# Review of a minibinder against a DUF4817 domain-containing protein

Target, from Araneus ventricosus: MEGCHSLRGLSFNGNMPENWRRFKHLFAICLMASGNKMKSSEVKVAILMNAAGEEAAEVFNTFNISAEERKVFDKVIHQFEKFTTPKKIVAVEFEFGFAAQEP

Starting minibinder, 89 residues: SSVESILAKMSKKQFRKLIKEIKKAYSKYDPKIVAKVNKKVDKVVAKAKGPSEYVDALVKILDIIEKYGLYDDNVLAVIARQLKPVDNQ

Computed backbone of the complex, before any changes:
């Protein structure tokens, strides 16, 4: 409704940790500027999902959390953070020790 | 979004003023942590060569602030005030 309608959605192209951090911070600013920061957690989740876009909605549907947790803004943010943050990146990228890129 | 378009039109002076207001917003925290964060923020600002880089610079600055536990509504409110999406009419 207000303020966040023209925010670029979460991009799934390229560096996902960077894409998420950019989207999250810009979304938080828009939420504050539009007066929606004080809205209920469920309403903020709806605003978030609308701003993040359809690809993010498909990812949201995959989160292993209860229906009640899906309505908790901070839990949903945590799930996206977890999804977009590589686990111990060096080891995950190359099984044999990614130190392949030095040292 | 109006955030990205406003930042893309900022002068260097306007951007540095925004950063000063952000620093003021987190200045109440532990002085040792604040000093460390200020140094890191200043490096990001110095590397931002023009409006096309200010959105990315702001994002990096907010990452730093969050990492060091200084990220709160005062920081967001400062930015929101400078980047109002709706004009006079």
């Amino acid at each position: 409704m207000e303020g966040c309608h023209s925010l670029r959605g979460l991009s799934f192209n390229g560096n996902m940790p960077e894409n998420w951090r950019r989207f999250k911070h810009l979304f938080a600013i828009c939420l504050m500027a539009s007066g929606n920061k004080m809205k209920s957690s469920e309403v903020k989740v709806a605003i978030l999902m609308n701003a993040a876009g359809e690809e993010a909605a498909e990812v949201f549907n995959t989160f292993n959390i209860s229906a009640e947790e899906r309505k908790v803004f901070d839990k949903v943010i945590h799930q996206f953070e977890k999804f977009t943050t590589p686990k111990k990146i060096v080891a995950v990228e190359f099984e044999f020790g990614f130190a392949a890129q030095e040292p | 979004s109006s955030v990205e378009s406003i930042l893309a039109k900022m002068s260097k002076k306007q951007f540095r003023k925004l950063i000063k207001e952000i620093k003021k917003a987190y200045s109440k925290y532990d002085p040792k942590i604040v000093a460390k964060v200020n140094k890191k923020v200043d490096k990001v600002v110095a590397k931002a060569k023009g409006p096309s880089e200010y959105v990315d610079a702001l994002v990096k600055i907010l990452d730093i602030i969050e990492k060091y536990g200084l990220y709160d509504d005062n920081v967001l409110a400062v930015i929101a005030r400078q980047l109002k999406p709706v004009d006079n009419q």

The site centred on a helical stretch of the target, running from basic R21, R22 and K24 through H25 to nonpolar L26, A28, I29, C30, M32 and A33. The target's N-terminal residues and K37 bordered it in loops. Binder helix 4 lay against the basic end, helix 5 covered the nonpolar end, and the binder's N-terminus met target S6, L7 and R8. All structures and effects on binding described here were computed, and none was measured in a laboratory. Each design was made by mutating the best binder so far, called the template.

Design 1. Y71L+K84N replaced a loop tyrosine that lay against target H25 and hydrogen-bonded to it, and a helix 5 lysine with no lasting target contact. What the pair did to predicted binding was strengthen it, and this design became the template. L71 only grazed H25, while N84 hydrogen-bonded to the backbone of target A33. Binder E66 lost its salt bridge to target R21, and binder L76 its contact with target I29. Either the new hydrogen bond or removal of the ring may have helped.

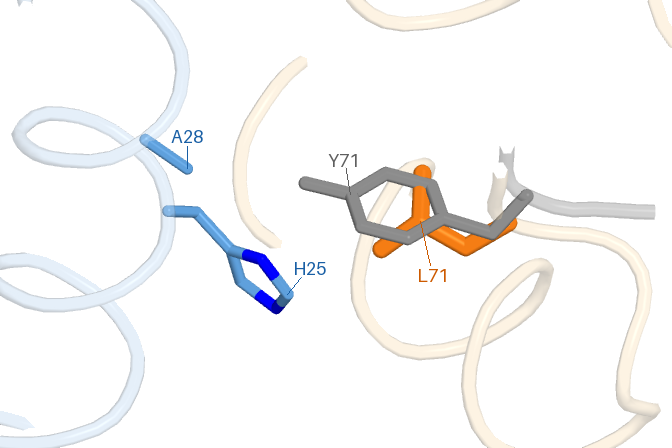
Y71L beside target H25 and A28, with the old side chain in gray, the new one in orange and target residues in blue. Each close-up shows one of several predicted models, with close polar atoms joined by dashes; some don't hold up in repeat predictions, and the text doesn't count them.

Design 2. K67S shortened a helix 4 lysine that had no consistent partner on the target. The mutation was likely a wash for binding, and the template was kept. Serine found no partner either, although binder E66 regained its salt bridge to target R21. Position 67 probably contributed little to the interface.

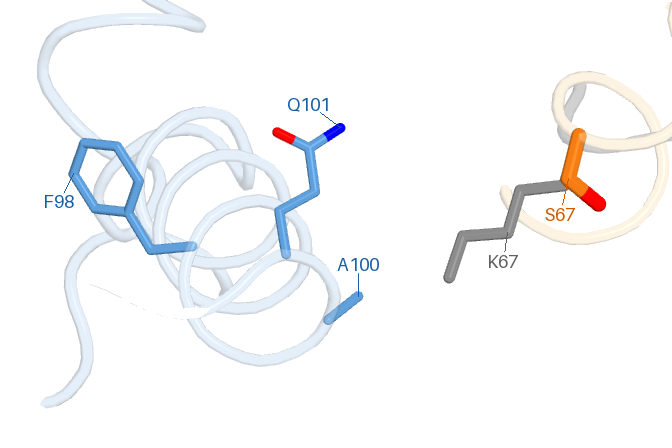
K67S, shown with target F98, A100 and Q101.

Design 3. L62Y+D73N changed a helix 4 leucine resting on target H25 and a helix 5 aspartate that touched target M32 and paired with target K37. The predicted outcome was a greatly destabilized complex, and the pair was dropped. Y62 spread across target H25, A28 and I29, while N73 kept M32 but lost the salt bridge. Binder V3 and L76 gained packing, but binder E66 separated from target K24. Lost charge pairing or crowding by the tyrosine may have outweighed the added contact.

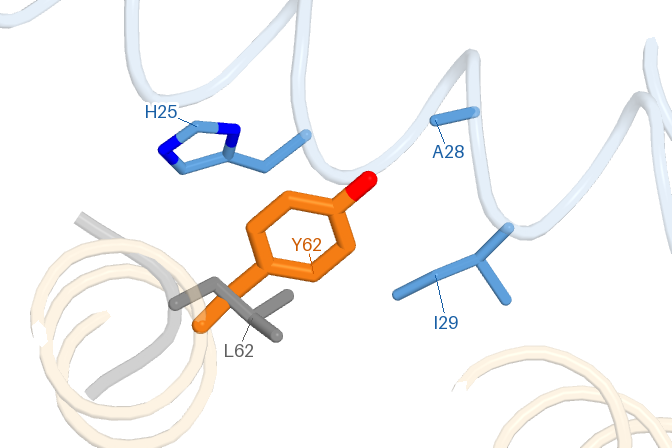
L62Y with target H25, A28 and I29.

Design 4. D63R reversed the charge of a helix 4 aspartate that formed a salt bridge with target R21 and a backbone hydrogen bond to target H25. What it did to modelled binding was weaken it severely, so the template stayed. The variant could not be placed reliably on the target, leaving its contacts unknown. An arginine facing target R21 would plausibly turn attraction into repulsion.

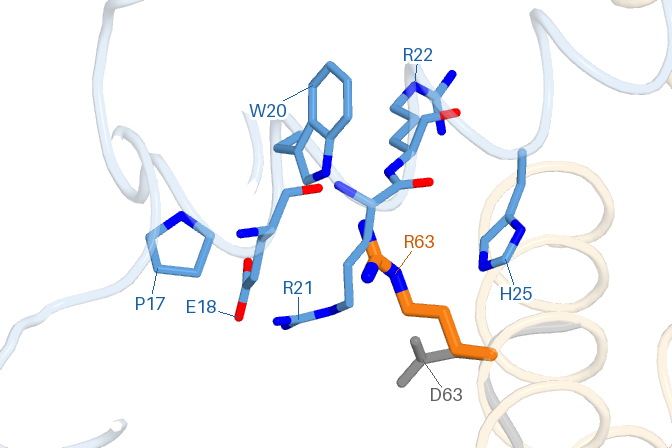
D63R superimposed on the template's pose, with target residues including R21, R22 and H25.

Design 5. V59K put lysine in place of a helix 4 valine nestled against target R22 and L26. This was likely a major setback for binding, and it was discarded. No trustworthy bound arrangement emerged. A compact valine suits a leucine and the hydrocarbon stem of an arginine, whereas lysine presumably brought too much length and a positive charge to that spot.

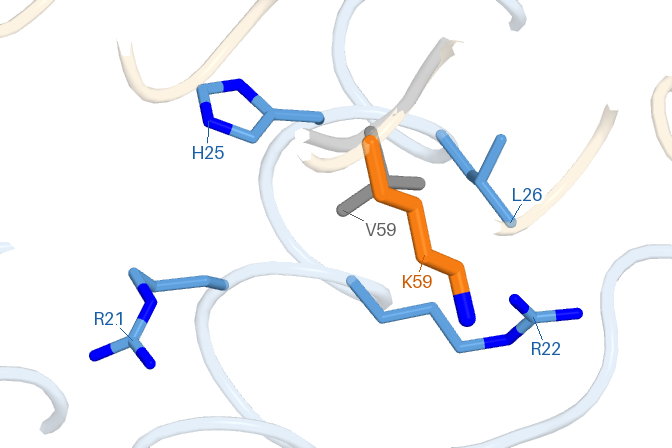
V59K overlaid on the template's pose, with target R21, R22, H25 and L26.

Design 6. L58V+L83N altered leucines in helices 4 and 5, each of which only brushed target I29. The computed outcome was a complex of about the same stability, and neither mutation was retained. V58 had no regular contact with the target, and N83 settled against target A33. The light contacts with I29 seemed dispensable in this template.

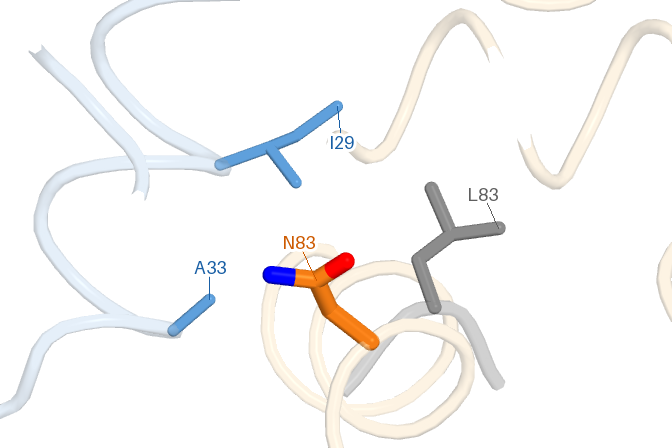
L83N near target I29 and A33.

Design 7. L71F placed an aromatic ring at the loop position where leucine skimmed target H25. Its effect on predicted binding was to weaken it, and leucine stayed. F71 engaged H25 no more closely. Binder L76 regained target I29, but binder E66 came near target E81, another acid. That repulsion, or a poor fit of the rigid ring in the loop, could have caused the decline.

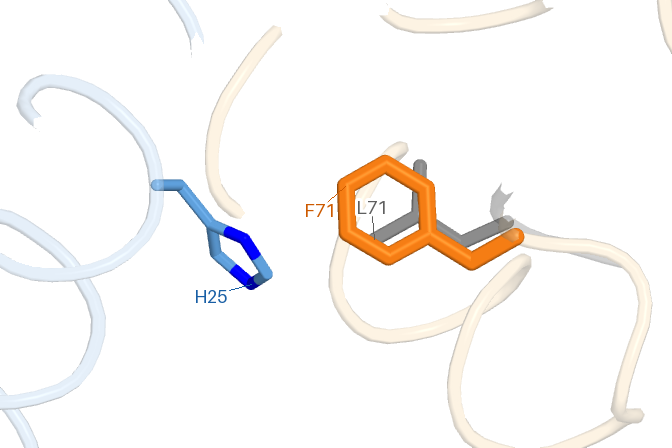
L71F next to target H25.

Design 8. L71Q+L76I made the loop residue at the fringe of target H25 polar and reshaped a helix 5 leucine lying on target A28 and M32. The pair was likely neutral for binding and was not carried forward. Q71 still made only glancing contact with H25, while I76 held M32 and traded A28 for target I29. This nonpolar patch apparently accepted either branching pattern in a side chain of the same size.

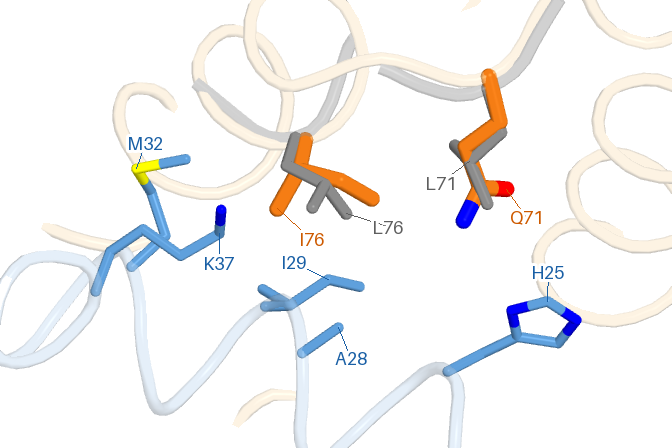
L71Q+L76I with target H25, A28, I29, M32 and A28's downstream neighbour K37.

Design 9. L76F+I79M changed two helix 5 residues, the leucine on target A28 and M32 and an isoleucine on target I29. The modelled outcome was a less stable complex, so the template stood. F76 covered A28, I29 and M32, and M79 remained on I29, so lost contacts did not explain the result. The ring's bulk or methionine's flexibility may have spoiled the fit, but neither was tested alone.

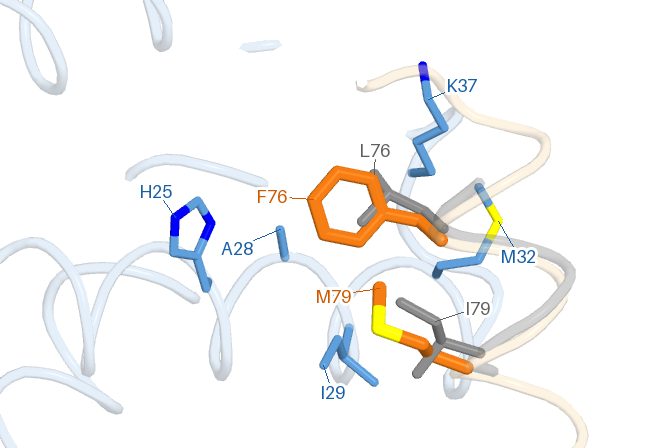
L76F+I79M with target residues including A28, I29 and M32.

Design 10. E4R+L71G replaced a helix 1 glutamate, which formed salt bridges with target R8 and R22 and touched target L26, along with the leucine at the edge of target H25. What the pair did to expected binding was weaken it, and it was set aside. R4 lost those interactions and sat near the like charge of R8. G71 had no persistent contact, and binder L76 picked up target I29. Charge repulsion was a plausible cause, as was a loop loosened by glycine.

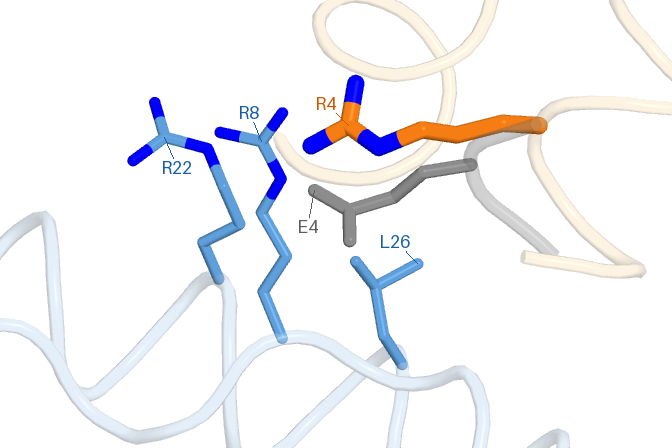
E4R with target R8, R22 and L26.

Design 11. D56K+N84L removed a helix 4 aspartate paired with target R22 and the asparagine bonded to the backbone of target A33. In the prediction this was a wash, and the template was unchanged. K56 did not engage the target, while L84 lay against target C30 and A33. The salt bridge and hydrogen bond may both have been expendable, or the new nonpolar contact may have offset their loss.

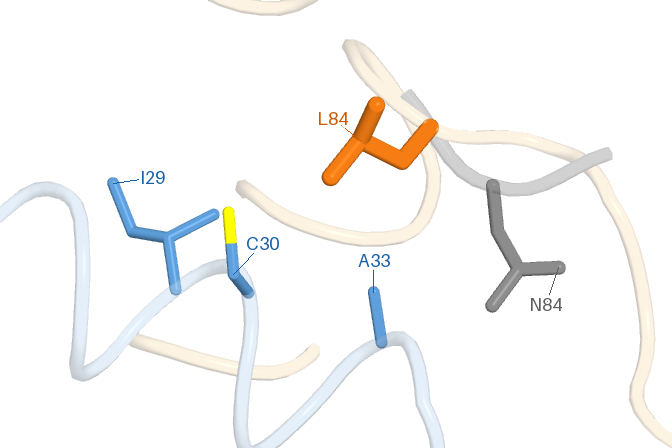
N84L beside target I29, C30 and A33.

Design 12. A80Y enlarged a helix 5 alanine that sat against target M32 and A33. The predicted outcome was a sharp loss of complex stability, and alanine was kept. Y80 touched the same residues and gained no others. The likeliest reading was steric: a methyl group let helix 5 approach the target closely, and a tyrosine ring did not fit the same space.

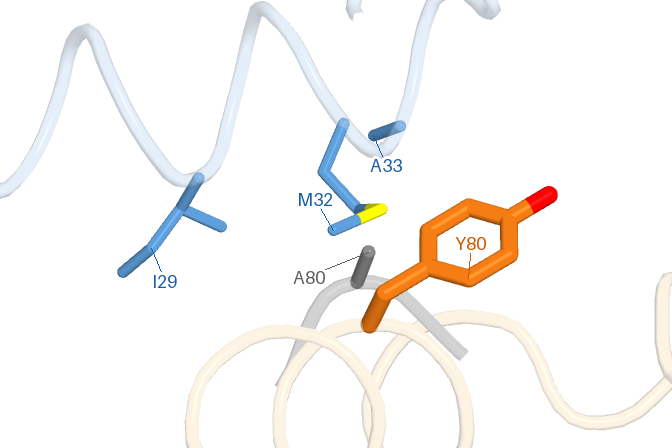
A80Y with target I29, M32 and A33.

Design 13. L71M exchanged the loop leucine, in marginal contact with target H25, for an unbranched side chain of similar size. What it did to computed binding was leave it about as it was, and L71 remained. M71 was just as peripheral. Since methionine was tolerated and phenylalanine was not, shape within the loop probably mattered more than contact with H25.

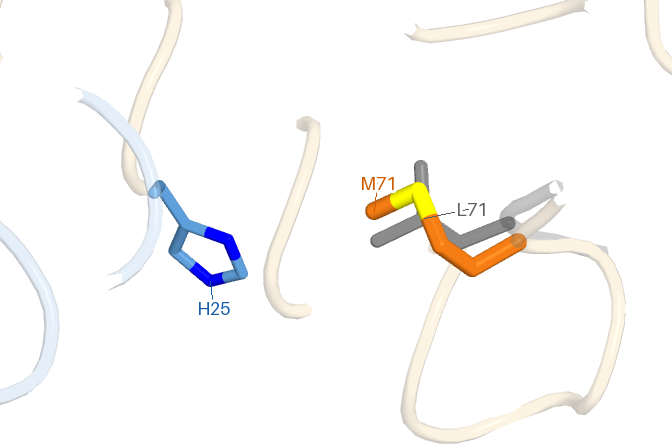
L71M next to target H25.

Design 14. P85K replaced a helix 5 proline that made no sustained contact with the target. It was likely an improvement in binding, and this design became the template. K85 also stayed off the target, and the gains appeared at the binder's N-terminus. Binder S1 formed a backbone-to-backbone hydrogen bond with target E2, binder V3 met target C30, and binder E4 hydrogen-bonded to the backbone of target R8. Proline cannot donate a helical hydrogen bond, so removing it may have steadied helix 5 and indirectly improved how the binder sat.

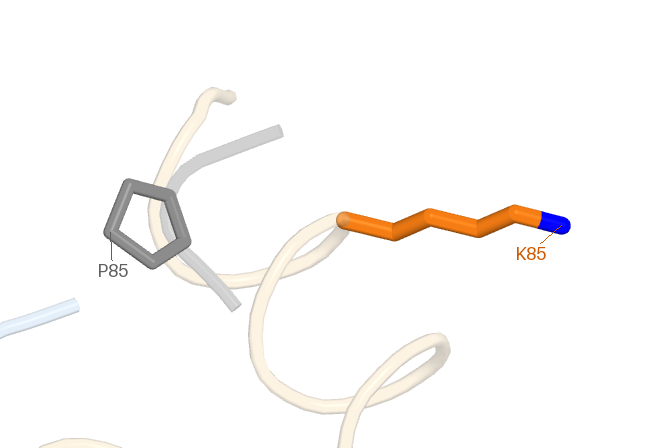
P85K, with the earlier binder superimposed on the new pose and no target residue near enough to draw.

Design 15. K67E reversed the charge of the helix 4 lysine that still lacked a regular target partner. The modelled outcome was an essentially unchanged complex, and the mutation was not adopted. E67 formed no lasting contact either. With lysine, serine and glutamate all faring alike, the position appeared indifferent to charge.

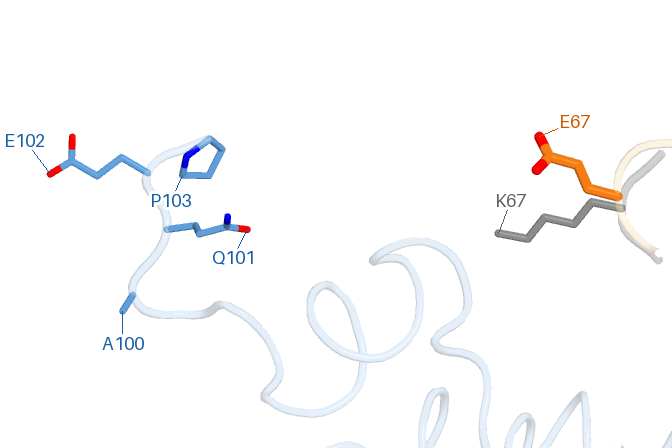
K67E, shown with target A100, Q101, E102 and P103.

Design 16. E4P+I6V changed two helix 1 residues. The glutamate touched target L7 and L26, bonded to the backbone of target R8 and paired with target R22, while the isoleucine leaned on target M1. The pair left predicted binding much as it was, and the template stayed. P4 kept only L7, V6 held M1, and binder L83 lost its contact with M1. The glutamate's polar interactions thus seemed optional, perhaps because binder D56 also paired with R22 and proline is easily accommodated near the start of a helix.

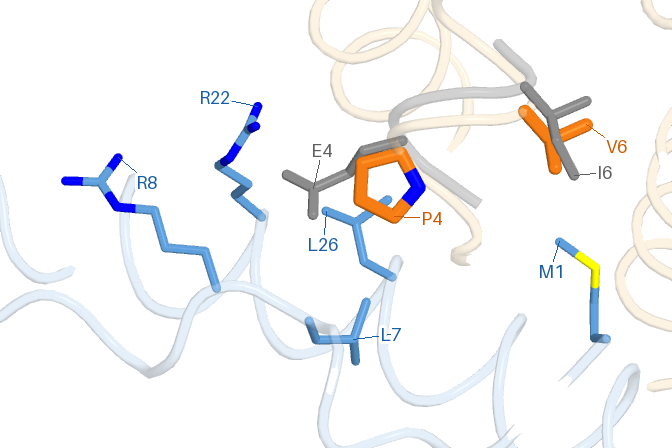
E4P+I6V with target M1, L7, R8, R22 and L26.

Design 17. I6E+L83N put polar side chains at two positions that both rested on target M1. This was likely a setback for binding, and it was not kept. E6 disengaged from the target, and N83 only brushed target A33. Binder S1 lost its bond to target E2, and binder V3 and L76 came away from target C30 and M32, respectively. Stripping the nonpolar cover from M1 probably loosened the region. L83N had been tolerated in design 6, but L83 was not then resting on M1, so I6E could not be blamed alone.

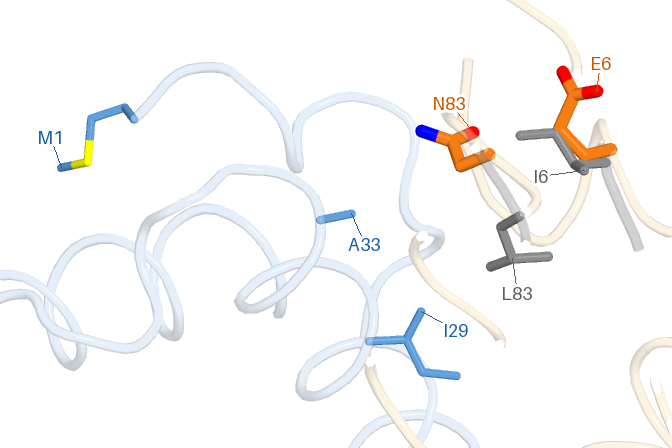
I6E+L83N with target M1, I29 and A33.

Design 18. I6V+E53D trimmed the isoleucine on target M1 and a helix 4 glutamate that had no stable target contact. The computed outcome was a complex about as stable as before, and the template was retained. V6 still reached M1, and D53 stayed out of the interface. As in design 16, a smaller nonpolar residue seemed sufficient at position 6.

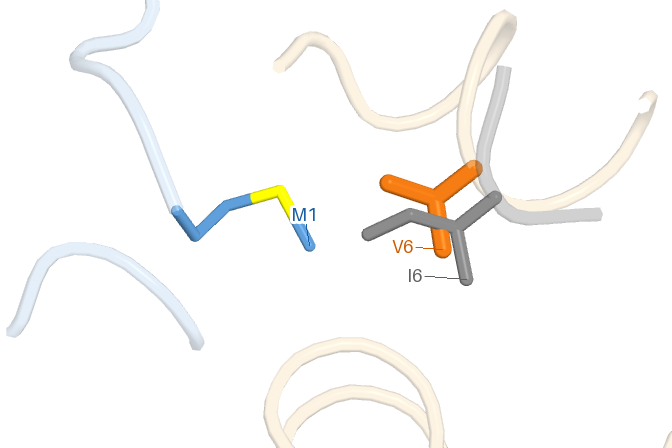
I6V beside target M1.

The best binder overall was design 14, which carried Y71L+K84N+P85K. It was predicted to bind better than the starting design, and its interface was modelled with confidence.

Final sequence: SSVESILAKMSKKQFRKLIKEIKKAYSKYDPKIVAKVNKKVDKVVAKAKGPSEYVDALVKILDIIEKYGLLDDNVLAVIARQLNKVDNQ

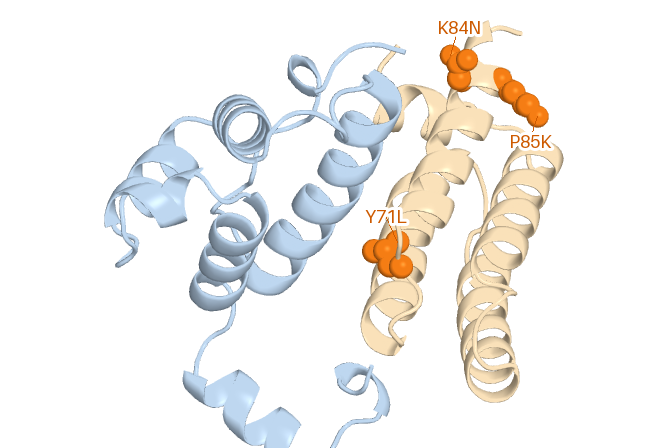
The final complex, with the target in pale blue, the binder in pale orange and side chains that differ from the start as orange spheres.

Against the basic end of the target helix, the predictions favored acidic and compact nonpolar side chains on binder helix 4. The clearest cases were binder D63, paired with target R21, and binder V59, against target R22 and L26. A positive residue at either position was heavily penalized. Binder L62 on target H25 and binder D73 opposite target K37 were also worth preserving, although they were only changed together. The salt bridges from binder E4 and D56 to target R22 could each be lost in a double mutant without net predicted cost, but were never removed together.

Against target A28, I29, M32 and A33, the predictions favored a close fit over added bulk: alanine at binder position 80, leucine or isoleucine at 76, and the original isoleucine at 79. Every design that introduced an aromatic ring, at binder position 62, 71, 76 or 80, fared worse, though only those at 71 and 80 were tested alone.

Around the edges, the models preferred nonpolar cover for target M1, with isoleucine or valine at binder position 6. They also favored a non-aromatic residue such as leucine or methionine at binder position 71 and lysine over proline at 85, while position 67 was free to vary among the residues tried. The main things they disfavored were positive charge directed at the target's arginines and large rings where the helices already sat close together.